The target is a DUF1311 domain-containing protein from a Betaproteobacteria bacterium.

Target sequence: MITTRCWTARLMRALWPLALLGSTAVSANPPRPFIAQTVEQRERFCIEEQRFSEPWIHWASANRALCASQSQSAAEITACLQTVRQQLDALHLEHRAIYLSQMRSLQPDHPVMQGILNRLHGHKQVASLALEADLKPAELAALSRENCLRQR

Starting minibinder sequence: MDEDRELLQQIDFARDALQFFKIDGGDFSDEEREQARDALREKIESYRKQATSPKAKEMLAEVEELFEEVFD

All structures and outcomes are computed rather than measured, with each effect inferred by comparing predicted interfaces.

The first mutant combines p.Lys22Tyr and p.Glu69Asp. Binder Lys22, in helix 1, lies near the like charge of target Arg44, while Glu69, in helix 3, has no consistent contact. Computationally, this binder compares unfavorably with the starting design, which remains the running best. It cannot be placed reliably on the target, so the reason is unclear, but removing the apparent repulsion is not enough in this pairing.

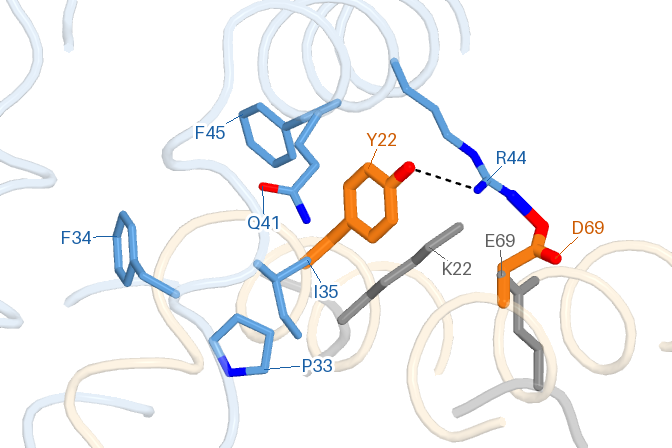
Mutations p.Lys22Tyr and p.Glu69Asp near target Phe34, Arg44 and Phe45, with old side chains gray, new ones orange and target residues blue. Each close-up shows one of several predicted models, with close polar atoms joined by dashes; the description keeps to bonds found in a majority of the models.

Consider next p.Gln10Arg, at a helix 1 residue that forms a backbone hydrogen bond with target Gln102. It is predicted to hurt binding and is dropped. The binding mode becomes uncertain; a long, positively charged side chain may fit this site poorly.

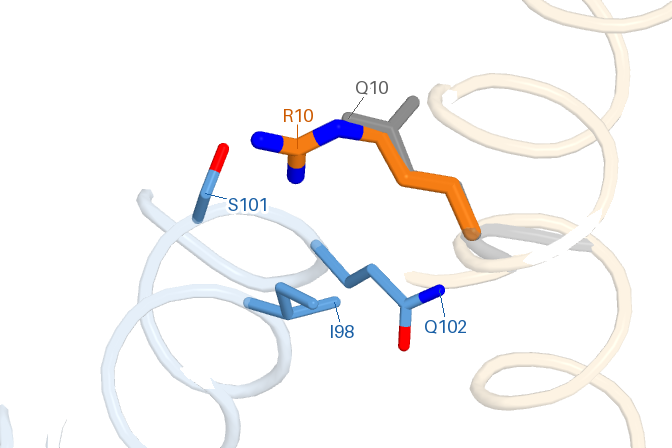
Mutation p.Gln10Arg laid onto the earlier pose, with target Ile98, Ser101 and Gln102.

Binder Gln9 rests against target Ile98, and Asp12 grazes target Phe52. As for p.Gln9Trp with p.Asp12Trp, the binder ends up with worse predicted binding, and both are discarded. No dependable pose emerges. Bulky indole rings on adjacent turns of helix 1 may crowd the interface.

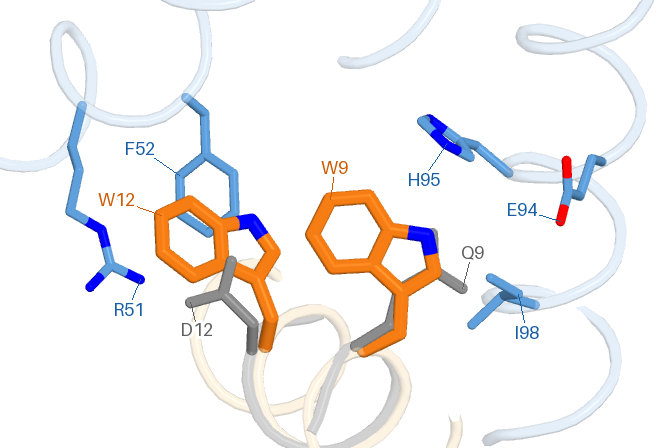
Mutations p.Gln9Trp and p.Asp12Trp laid onto the earlier pose, with target Phe52, His95 and Ile98.

Mutant p.Asp24Asn alters a helix 1 residue that brushes target Phe34. Predicted binding is enhanced, and this becomes the running best. The binder repositions, leaving Asn24 in light contact with target Phe45. So faint a contact explains little, although a neutral amide may be cheaper to desolvate beside aromatic rings than a carboxylate.

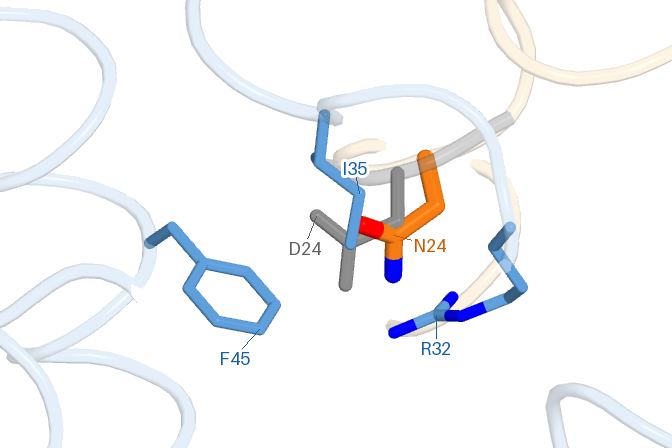
Mutation p.Asp24Asn, the old binder laid onto the new pose, with target Arg32, Ile35 and Phe45.

Mutations p.Phe13Asp and p.Phe20Val replace rings in helix 1: Phe13 lies against target His95, Ile98 and Tyr99, and Phe20 against target Gly115 and Ile116. With these, the binder is expected to bind far less avidly, and neither is kept. Its placement is unresolved. Introducing charge at one largely nonpolar patch and removing bulk from another could each be responsible.

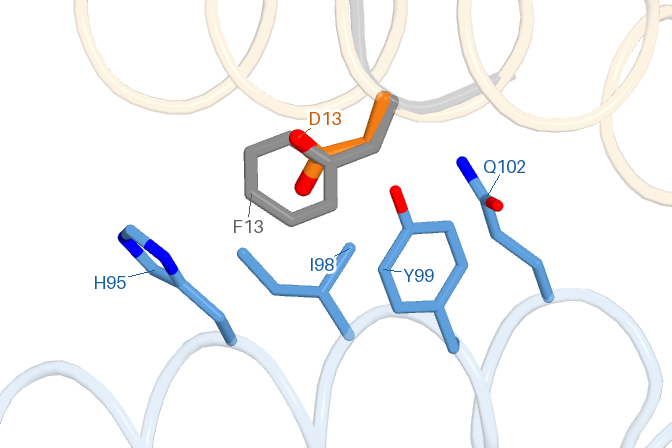
Mutation p.Phe13Asp laid onto the earlier pose, with target His95, Ile98, Tyr99 and Gln102.

Binder Asn24 just reaches target Phe45, and Asp27, at the end of helix 1, skims target Arg32, Pro33 and Phe34. The binder bearing p.Asn24Gln and p.Asp27Leu greatly underperforms the running best in the prediction and is set aside. It has no reliable pose, and the slight original contacts do not explain so large a loss.

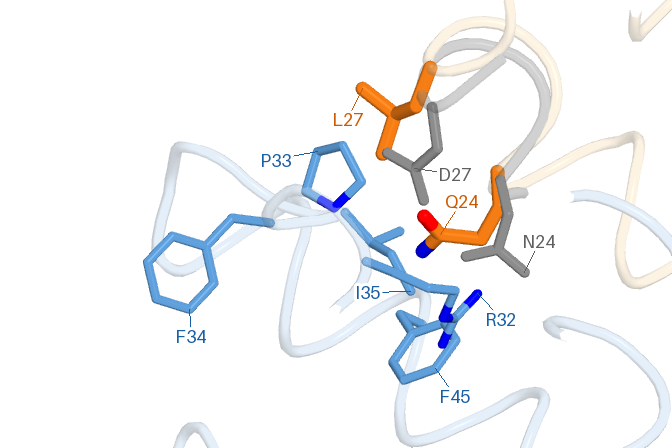
Mutations p.Asn24Gln and p.Asp27Leu laid onto the earlier pose, with target Arg32, Pro33, Phe34 and Phe45.

The pair p.Gln19Gly and p.Asn24Tyr changes binder Gln19, which leans on target Phe52, and again the lightly engaged Asn24. Computationally, the mutant binds comparably to the running best, which is retained. In a shifted pose, Gly19 grazes target Arg119, while Tyr24 brushes target Phe34, Arg42, Cys148 and Gln151. The ring's wider reach may offset the lost glutamine, or neither change may matter much.

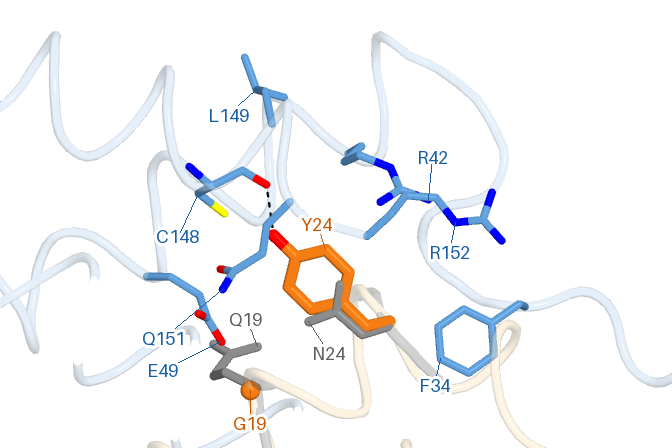
Mutations p.Gln19Gly and p.Asn24Tyr, the old binder laid onto the new pose, with target Phe34, Arg42, Cys148 and Gln151.

Consider p.Phe13Met with p.Met59Arg. Binder Phe13 covers target His95, Ile98 and Tyr99, whereas Met59, in helix 3, has no regular partner on the target. The pair greatly helps predicted binding and is carried forward. Met13 keeps the same neighbors, and Arg59 stays out of contact. The pose moves, however, and binder Lys22 now meets target Phe34 and Phe45 and forms a backbone-to-backbone hydrogen bond with target Ala36. Flexible, nonpolar methionine may let helix 1 seat better, but a contribution from Arg59 cannot be excluded.

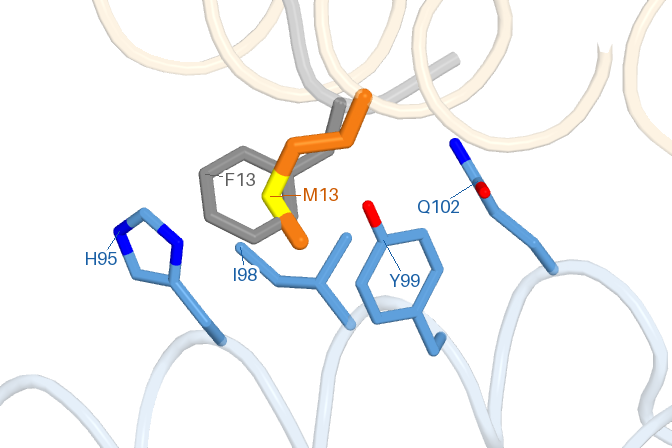
Mutation p.Phe13Met with target His95, Ile98, Tyr99 and Gln102.

Binder Ala14, in helix 1, only just reaches target Gln102, and Leu66, in helix 3, makes no steady contact. As for p.Ala14Ile with p.Leu66Ile, the binder ends up binding better in the model and becomes the running best. Ile14 sits against target Gln102, and Met13 gains a backbone hydrogen bond to target Tyr99. Meanwhile, binder Gln9 leaves target Ile98, and binder Lys43 approaches the like charge of target Arg104. The larger side chain at position 14 plausibly fills a gap, though Ile66, still out of contact, could act through the fold.

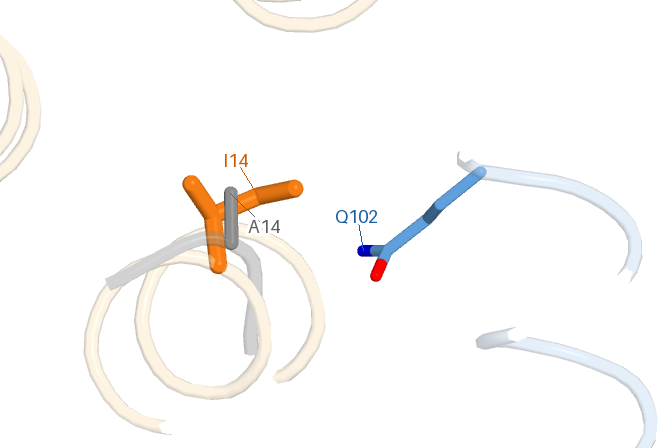
Mutation p.Ala14Ile with target Gln102.

Mutant p.Asp16Ser with p.Leu40Phe affects Asp16, which contacts target Phe52 and shares a backbone hydrogen bond with target Arg119, and Leu40, which meets target Met103 from helix 2. Predicted binding is greatly diminished, and the pair is rejected. Both new residues keep these partners, but the binder shifts. Despite gains elsewhere, including a salt bridge from binder Arg15 to target Glu48, it loses the contacts of Ile14 with target Gln102, Gln19 with target Phe52 and Lys22 with target Ala36. Either the missing negative charge near Arg119 or the added bulk at Met103 may unseat it.

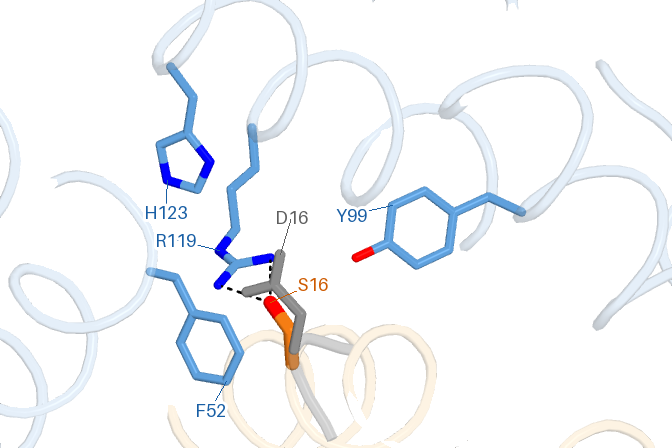
Mutation p.Asp16Ser with target Phe52, Tyr99, Arg119 and His123.

Mutations p.Glu32Gln and p.Gln35Asp lie in helix 2, where Glu32 rests on target His110 and Pro111 and Gln35 hydrogen-bonds to His110. With these, the binder may well bind less avidly, according to the model, so the running best stands. The local contacts survive, and Asp35 also presses against His110. In the altered pose, however, binder Lys22 loses its bond to target Ala36 and binder Ile23 disengages from target Arg42. The shorter aspartate may maintain its hydrogen bond at the expense of helix 1's placement.

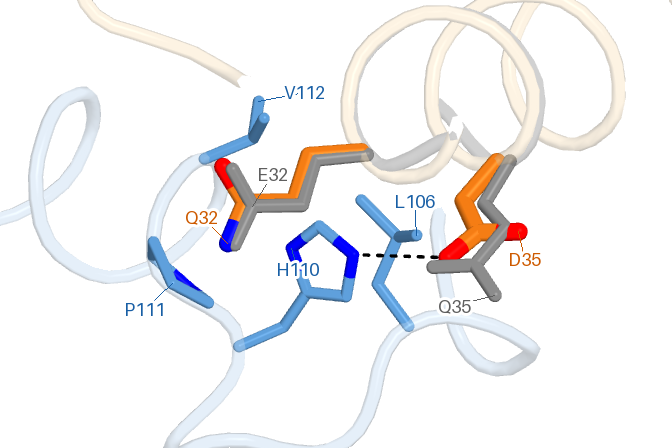
Mutations p.Glu32Gln and p.Gln35Asp, the old binder laid onto the new pose, with target His110, Pro111 and Val112.

Binder Phe20 now spans target Gly115, Ile116 and Arg119, and Gln35 bonds to target His110. The binder bearing p.Phe20Val and p.Gln35Asp is predicted to fall far below the running best and is not kept. Asp35 holds on to His110, but Val20 no longer reaches Gly115. The pose shifts, separating binder Lys22 from target Ala36 and binder Ile23 from target Cys148. Valine is probably too small to replace the ring, although Asp35 may share the blame.

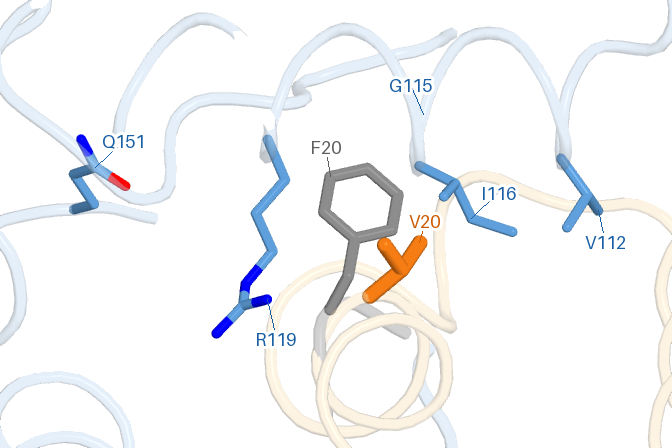
Mutation p.Phe20Val with target Gly115, Ile116 and Arg119.

The pair p.Glu42Trp and p.Asp72Gln changes Glu42 in helix 2 and the terminal Asp72, which lightly contact target Arg104 and Arg32, respectively. Computationally, this mutant compares very unfavorably with the running best and is dropped. No trustworthy pose is found. Both mutations remove a negative charge near an arginine, so lost electrostatic attraction is a possible cause, as is the tryptophan's bulk.

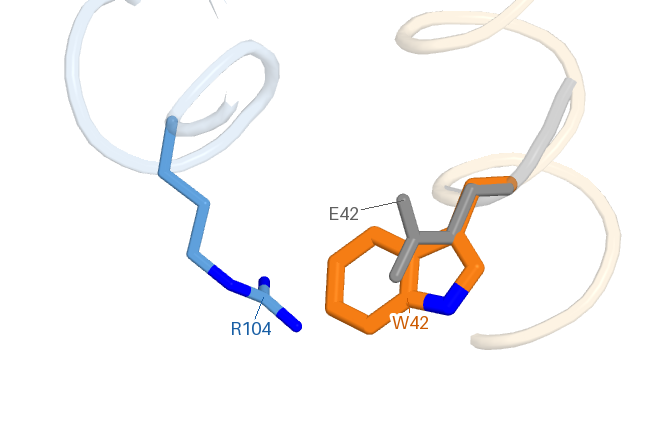
Mutation p.Glu42Trp laid onto the earlier pose, with target Arg104.

Consider p.Phe20Val with p.Asp72Glu, affecting the ring over target Gly115, Ile116 and Arg119 and the acid beside target Arg32. The pair severely hurts predicted binding and is discarded. Val20 loses Arg119, and Glu72 has no lasting contact. As the binder moves, Gln19 gains a hydrogen bond to target Glu48, but Lys22 and Ile23 lose their bonds to target Ala36 and Arg42. Because the terminal change is conservative, the missing ring is the likelier cause.

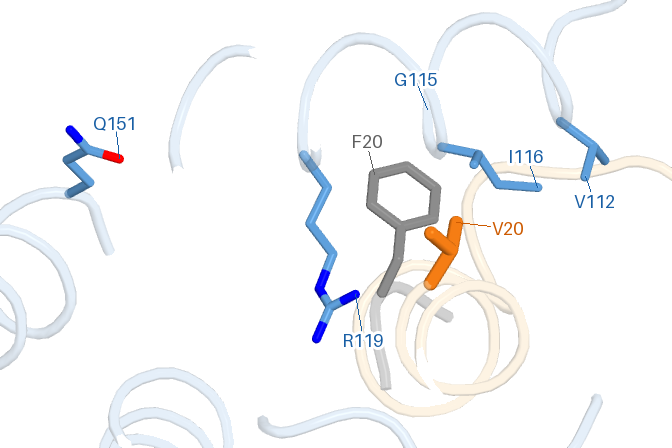
Mutation p.Phe20Val with target Val112, Gly115, Ile116 and Arg119.

Binder Phe20 covers the same patch, while Tyr47, in helix 2, hydrogen-bonds to target Gln102. As for p.Phe20Gln with p.Tyr47His, the binder ends up with far worse predicted binding, and the running best is unchanged. The model cannot settle on a placement. Polar glutamine probably suits the Ile116 surface poorly, and histidine may be too short to reach Gln102.

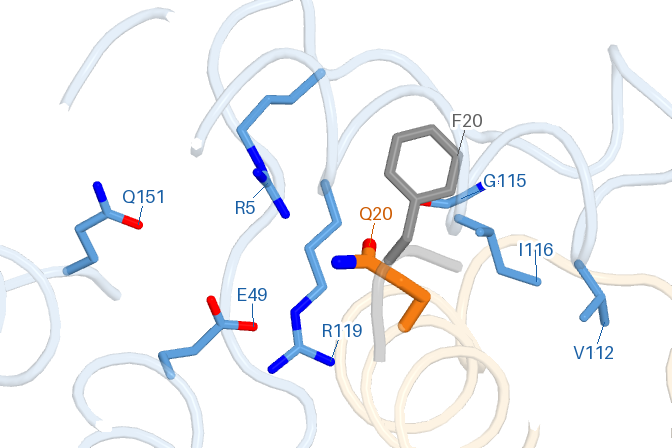
Mutation p.Phe20Gln with target Gly115, Ile116 and Arg119.

Mutant p.Gln10Ser with p.Met13Ala shortens Gln10, which shares a backbone hydrogen bond with target Gln102, and Met13, which lies on target His95, Ile98 and Tyr99. Predicted binding is sharply diminished, and neither mutation is kept. The binding mode is undefined. Alanine likely leaves the nonpolar patch underfilled, though the effect of Ser10 cannot be separated.

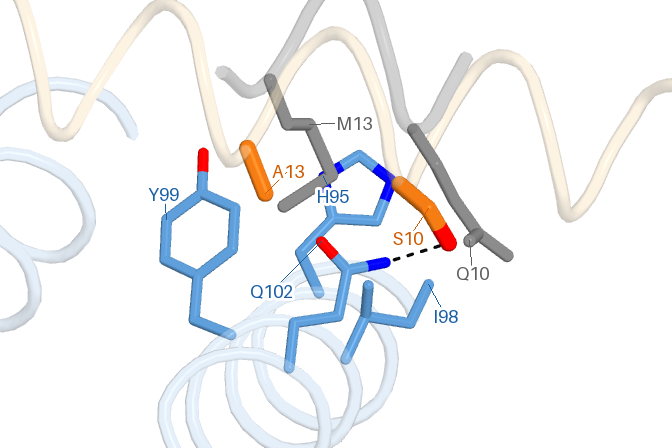
Mutations p.Gln10Ser and p.Met13Ala laid onto the earlier pose, with target His95, Ile98, Tyr99 and Gln102.

The best design overall carries p.Phe13Met, p.Ala14Ile, p.Asp24Asn, p.Met59Arg and p.Leu66Ile. It is predicted to bind far better than the starting design, with a confidently modelled interface.

Final sequence: MDEDRELLQQIDMIRDALQFFKINGGDFSDEEREQARDALREKIESYRKQATSPKAKERLAEVEEIFEEVFD

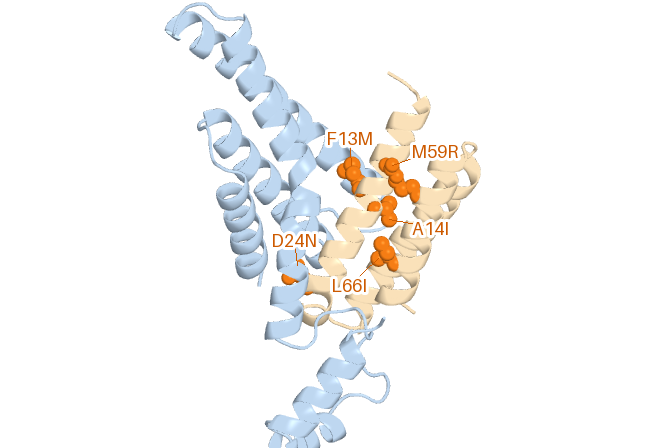
The final complex, with the target pale blue, the binder pale orange and side chains that differ from the start shown as orange spheres.

The predictions favor a binder whose first helix supplies substantial nonpolar side chains: methionine at position 13 for target His95, Ile98 and Tyr99, isoleucine at 14 for target Gln102, and phenylalanine at 20 for target Gly115, Ile116 and Arg119. They prefer neutral asparagine to aspartate at 24, which in the final model hydrogen-bonds to target Arg42 and Gln151. Binder Lys22 and Ile23 secure this end of the helix through backbone hydrogen bonds to target Ala36 and Arg42, with Lys22 also forming a salt bridge to target Glu48. Helix 2 adds Leu40 against target Met103, and hydrogen bonds from Gln35 to target His110 and Tyr47 to target Gln102.

The predictions disfavor arginine at position 10 and, on evidence from paired mutations, small or polar residues at 13 and 20, tryptophans at 9 and 12, aspartate at 35, and removal of acids near target arginines at 16, 42 and 72. Above all, they favor preserving the seating of helix 1, since mutants that keep local contacts but lose the Lys22 bond to target Ala36 consistently fare worse in the model.